How does a binder grip a surface where greasy methionine, valine and isoleucine side chains lie among amides and charged groups? It has to cover the nonpolar patches while giving polar atoms partners to replace the water they lose. Our target, a DUF2479 domain-containing protein, poses this problem across several strands and loops.

Target sequence: MQTIKRDIYVTKNVLQAPIEVTEGTNSIALEFDIKDYTIPGTAAAVVYSMCTRTMAEPNKALAEVDGNTITIIPSESFFHAGQNVMQIRVIDGDSKLISFNIIVKCTGKMRFGDEEEEKQTTLVEQLLKRFGNYEAELKDVRKGFAGESYDTAGEAVRKQIESVNQKVDKIETISTKEIDAI

Starting nanobody: QVQLQESGGGLVQAGGSLRLSCTTSGFTSSNDIMSWFRQAPGEEREFVGAIFGYDGSTDYADSVKGRFTISRDNAKNTFYLQMNSLKTEDTAVYYCAKLGFSIGDGPLEVERYWGQGTQVTVSS

Computed backbone of the complex, before any changes:
Amino acid sequence: MQTIKRDIYVTKNVLQAPIEVTEGTNSIALEFDIKDYTIPGTAAAVVYSMCTRTMAEPNKALAEVDGNTITIIPSESFFHAGQNVMQIRVIDGDSKLISFNIIVKCTGKMRFGDEEEEKQTTLVEQLLKRFGNYEAELKDVRKGFAGESYDTAGEAVRKQIESVNQKVDKIETISTKEIDAI
Amino acid sequence: QVQLQESGGGLVQAGGSLRLSCTTSGFTSSNDIMSWFRQAPGEEREFVGAIFGYDGSTDYADSVKGRFTISRDNAKNTFYLQMNSLKTEDTAVYYCAKLGFSIGDGPLEVERYWGQGTQVTVSS
Repeated sequence: MQTIKRDIYVTKNVLQAPIEVTEGTNSIALEFDIKDYTIPGTAAAVVYSMCTRTMAEPNKALAEVDGNTITIIPSESFFHAGQNVMQIRVIDGDSKLISFNIIVKCTGKMRFGDEEEEKQTTLVEQLLKRFGNYEAELKDVRKGFAGESYDTAGEAVRKQIESVNQKVDKIETISTKEIDAI
Repeated sequence: QVQLQESGGGLVQAGGSLRLSCTTSGFTSSNDIMSWFRQAPGEEREFVGAIFGYDGSTDYADSVKGRFTISRDNAKNTFYLQMNSLKTEDTAVYYCAKLGFSIGDGPLEVERYWGQGTQVTVSS
């Protein structure tokens, strides 16, 4: 995961180079080091983002606070193509601190022709998610009836069937002996 | 409260130029964003461009890049849209907008202010 770092001042409006991201990316971290305010150990942080081209309601993300460092990992929908405005809010009880605007330039993701090509890309991503689901199902099968664990699903089935067969053989043997004894 | 008034619209020939003005009656802060939007008949309102109060940087829609320029005059509380090399598809009602942020007790509130609009007509 790539990390983009910025020094943030909350008592003065210091010009910052815009943060540059690509639309749809969710594998980057944004790390903000607050330089002119000591973040209390009990504080929480929220980051807001709004696309200025649509003037839609801001997106929000709860940030991780570690000392004076605030970190977010934006979701794929946190920024939209064009210029986005972020603000950081640090909250501690009734106390609030609100940063100046942070500019994020979001480059639109590449479109490969028409809607059919975008649909195909979405289908590939959906298939990759389904493979994860199948792996979870097979992992569940590797748990045995009595709570034992097996290395493969095939082993789980074969060994448990073998155990049942051995129990059935014992029942048939006992029943034959009981009939002969009468 | 914030009020926005556009002026400078009118009829112009293709290839010509026109400058729109937007005067605000409210307090302008370093966090404010001033924007221009347009709406042609039968279409949805379209982003044209914006200027950011804190650093003066600008953003433009691809359809107007290189032809339109946004500027401001803080002494007059006025923002401008300079439109050059006008095309017939630039015909629309142009709206000035101001985007402010509220520091209330709840979630971040975005305050949106719109002007009444000014007609720009580009003839061939």

Numbering runs sequentially along each chain, without an antibody scheme, and mutations always refer to the nanobody. All structures and binding outcomes here are computed, and none is measured.

## Candidate 1

Where does N31S+P107M fall in the predictions: stronger binder, weaker binder, or no change?

Result: Weaker binder. In CDR1, N31 rests against target N101 and hydrogen-bonds to it through its own backbone, while P107 in CDR3 only grazes target R89. The variant has no reliable pose, so the cause stays open.

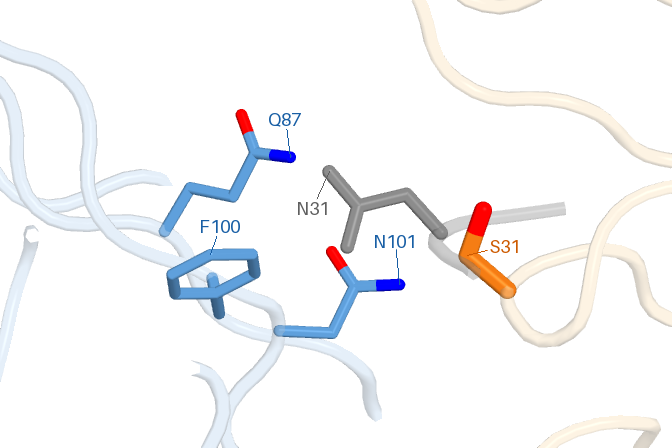
N31S near target Q87, F100 and N101, with the old side chain gray, the new one orange and target residues blue. Dashes in these pictures mark polar contacts in a single prediction; a bond that most other predictions lack is treated as absent in the text.

## Candidate 2

Would swapping the starting design for F52M+Y54F improve predicted binding?

Result: No, a setback. In CDR2, F52 covers target T52, Q83 and I103, and Y54 meets target N13 and L15. Losing the first residue's ring or the second's hydroxyl may matter, but the new contacts are uncertain.

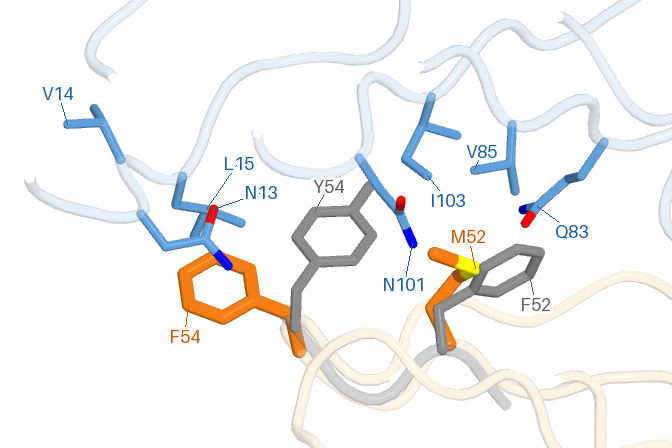
F52M+Y54F near target N13, V14, L15, Q83, V85, N101 and I103.

## Candidate 3

True or false: V110I+R112Y is predicted to bind less tightly than the start?

Result: True. In CDR3, V110 touches target M50 and P58, while R112 pairs with target E57 and hydrogen-bonds to the target backbone at M55 and A56. No dependable pose emerges, but tyrosine cannot supply that salt bridge.

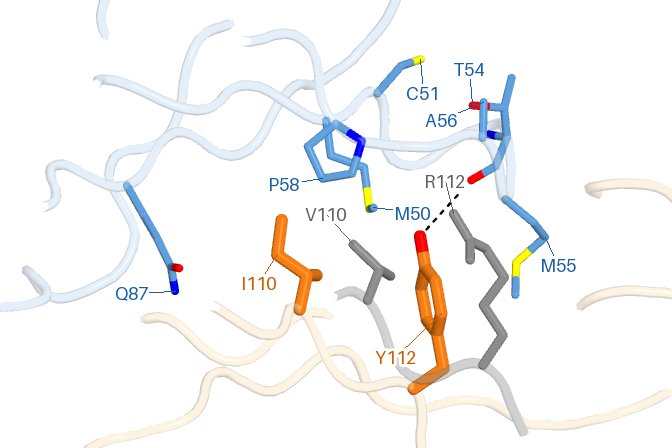
V110I+R112Y near target M50, M55, A56 and P58.

## Candidate 4

Is D59S+G104S modelled as stronger, weaker, or unchanged?

Result: Weaker. D59 in CDR2 forms a salt bridge with target R53 and bonds to target Q83's backbone. The backbone of G104 bonds to target K96. Removing the charge or glycine's flexibility could hurt, though the variant cannot be placed confidently.

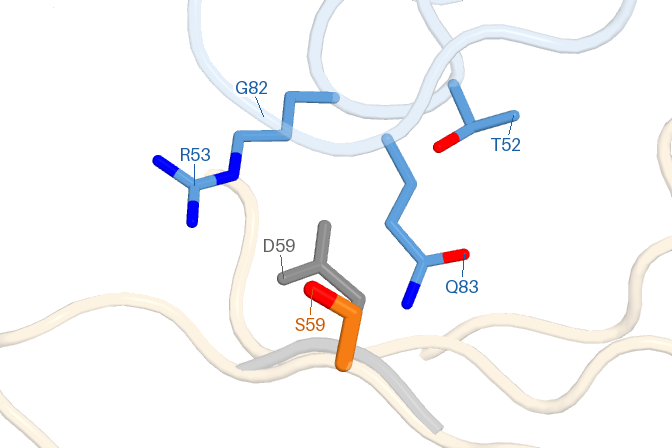
D59S laid onto the earlier pose, near target T52, R53, G82 and Q83.

## Candidate 5

Would moving to N31Y+L99Y improve computed binding?

Result: No, a setback. N31 lies against target N101, and L99 in CDR3 against target M50 and M55. Bulky tyrosines might crowd these spots, but there is no trustworthy pose to check. The start remains the best design so far.

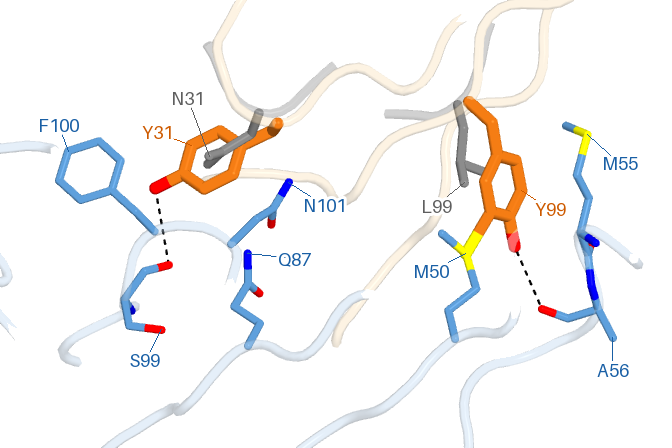
N31Y+L99Y near target M50, M55, F100 and N101.

## Candidate 6

True or false: I103F+E109D is expected to bind less tightly than the start?

Result: False; it is predicted to bind more tightly, and both mutations carry forward. At CDR3 position 103, isoleucine touches target I98, whereas phenylalanine also reaches target F100. E109 has no steady partner, but the shorter D109 forms a salt bridge with target R89. Either the wider nonpolar contact or the charge pair could explain the gain.

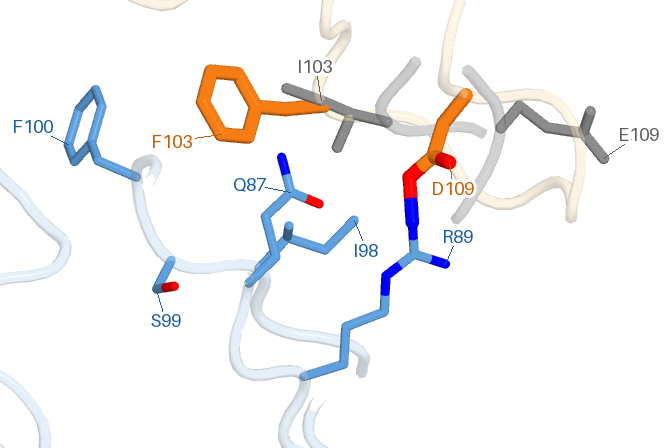
I103F+E109D near target R89, I98 and F100, with the old binder laid onto the new pose.

## Candidate 7

Against the best design so far, is F52M+R112K predicted stronger, weaker, or unchanged?

Result: Weaker, with no convincing pose. Methionine removes the ring lying on target T52, Q83 and I103. Lysine keeps a charge for target E57 but lacks arginine's broad hydrogen-bonding tip, which may suit the nearby target backbone.

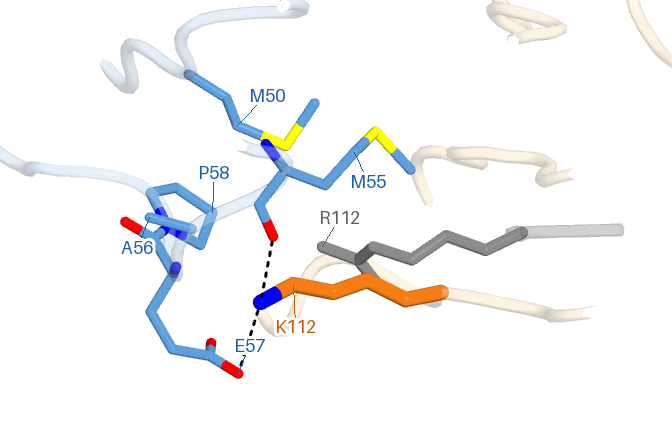
R112K near target M55, A56, E57 and P58.

## Candidate 8

Would adopting Y54T+V110Y improve modelled binding?

Result: No, a setback. Y54 now rests on target L15 and I103, and V110 on target M50. Threonine may be too short, or tyrosine too large; the variant's placement is too uncertain to tell.

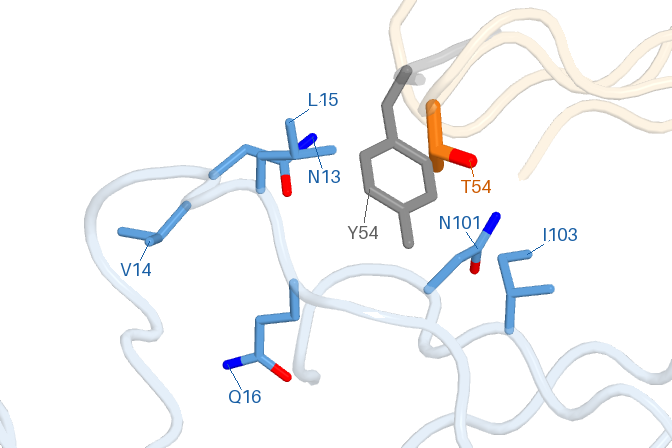
Y54T near target N13, L15 and I103.

## Candidate 9

True or false: I33V+Y54K loosens predicted binding relative to the best design so far?

Result: False; predicted binding is far tighter, and both mutations stay. Where Y54 leans on target L15 and I103, K54 keeps the latter contact and hydrogen-bonds to target N13 and the backbones of target V14 and N101. Lysine seems well suited, offering a nonpolar stem and a tip that donates several bonds.

In CDR1, V33 settles onto target T52, which I33 only brushes, and binder S57 gains a bond to target Q83. Neither mutation is tested alone, so the credit cannot be divided.

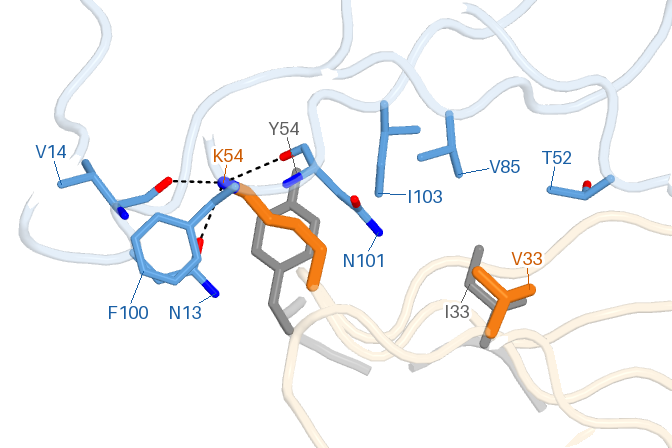
I33V+Y54K near target N13, V14, T52, V85, N101 and I103.

## Candidate 10

Which prediction fits K54F+D105P: stronger binder, weaker binder, or no change?

Result: Weaker binder. F54 touches target L15 but cannot donate lysine's hydrogen bonds, and binder S30, N31 and S57 lose bonds too. P105 gives up only a faint contact with target K96, so the lost polar network is the likelier cause.

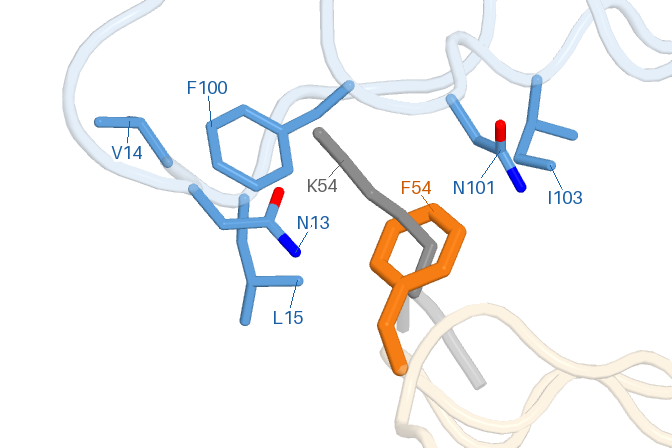
K54F near target N13, V14, L15 and N101.

## Candidate 11

Would trading the best design so far for D105R+P107Q improve predicted binding?

Result: Yes, an improvement, and both mutations are kept. D105 skims target K96, whereas R105 hydrogen-bonds to target S95. Q107, like the proline before it, makes only glancing contact. The backbones of binder S102 and G104 gain bonds to target Q87 and I98, respectively, although F103 leaves target I98. Perhaps CDR3 now sits better along the target's strands.

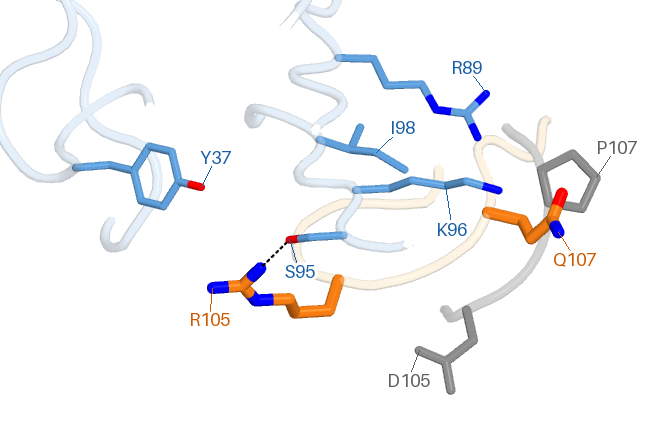
D105R+P107Q near target R89, S95, K96 and I98.

## Candidate 12

True or false: K54I+F103D is computed to bind less tightly than the best design so far?

Result: True, by a wide margin. I54 lies against target F100 and I103 but forfeits lysine's hydrogen bonds. D103 trades the ring's contact with target F100 for salt bridges to target R89 and K96. These new charge pairs apparently cannot repay the combined losses.

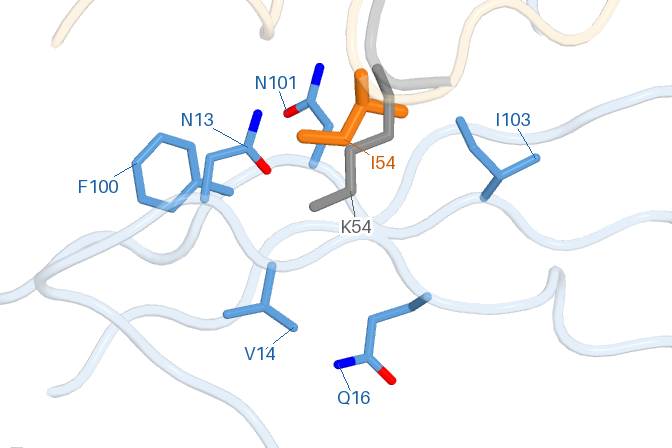
K54I near target N13, V14, F100, N101 and I103.

## Candidate 13

Should A97G+R112T be sorted as stronger, weaker, or unchanged in predicted binding?

Result: Far weaker, and without a credible pose. A97, at the base of CDR3, hardly meets target M55, but glycine might loosen the loop. Threonine lacks the charge and reach that R112 brings to target E57 and the backbone of target M55.

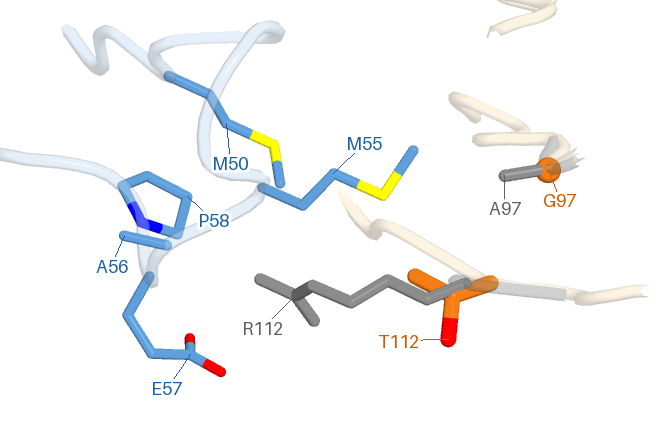
A97G+R112T laid onto the earlier pose, near target M55, A56 and E57.

## Candidate 14

Would switching to D55Y+F101L improve expected binding?

Result: No, a large setback. D55 in CDR2 only grazes target L15 and I103, whereas F101 in CDR3 spans target M50, V85, Q87 and N101. Leucine may cover that patch poorly, though the new contacts are unresolved and tyrosine could also interfere.

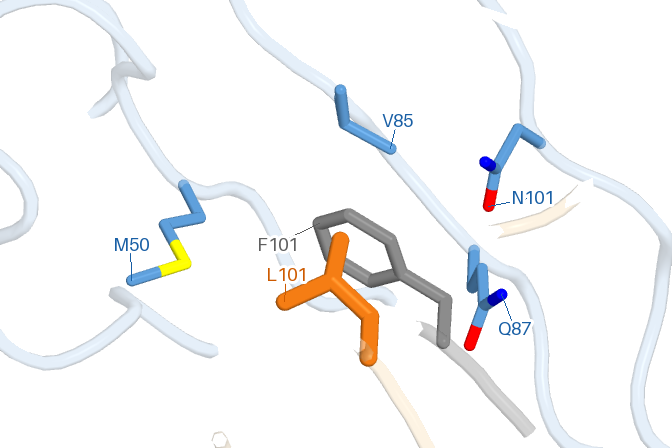
F101L near target M50, V85, Q87 and N101.

## Candidate 15

True or false: A97Q+G106Y lowers modelled affinity?

Result: True, and greatly. Q97 loses alanine's light touch on target M55. G106 brushes target K96 and I98, while Y106 bonds through its backbone to target Y48. Elsewhere, binder L99 leaves target M55, L108 leaves target I98, and N31 loses a bond to target N101. The added bulk may displace CDR3.

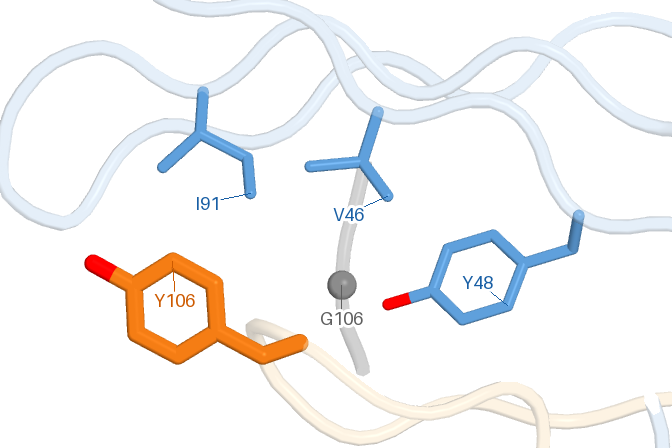
G106Y near target V46, Y48 and I91, with the old binder laid onto the new pose.

## Candidate 16

Where do the predictions put K54F+R112K: stronger, weaker, or unchanged?

Result: Far weaker. Phenylalanine cannot reproduce K54's bonds to target N13, V14 and N101, and lysine may not match R112's hold on target M55 and E57. Without a reliable pose, both explanations remain inferences.

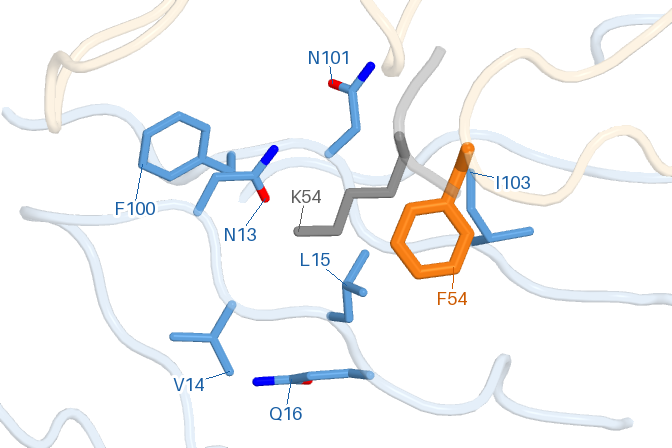
K54F near target N13, V14, N101 and I103.

## What does this target want?

The best design overall is candidate 11, which carries I33V+Y54K+I103F+D105R+P107Q+E109D and is predicted to bind far better than the start.

Final sequence: QVQLQESGGGLVQAGGSLRLSCTTSGFTSSNDVMSWFRQAPGEEREFVGAIFGKDGSTDYADSVKGRFTISRDNAKNTFYLQMNSLKTEDTAVYYCAKLGFSFGRGQLDVERYWGQGTQVTVSS

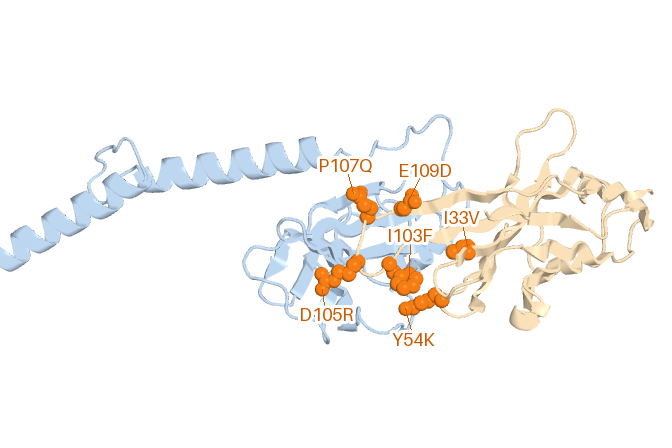
The final complex, with the target pale blue, the binder pale orange and side chains that differ from the start as orange spheres.

The predictions favor nonpolar cover for the target's methionines: binder L99, F101 and V110 on target M50, and L99 with framework F37 and W114 on target M55. They also favor aromatic rings at binder positions 52 and 101, over target V85, and at 103, beside target F100.

Around this core, the favored polar partners are K54 for target N13 and nearby backbone, D59 for target R53, R105 for target S95, and R112 for target E57. D109 is retained, but its salt bridge is not among the final contacts.

The predictions discourage nonpolar replacements for K54, removing those rings, replacing R112 even with lysine, and adding bulk at binder positions 97, 99, 106 or 110. Because every mutation comes paired with another, and the final interface is modelled with only moderate confidence, each single-position preference is provisional.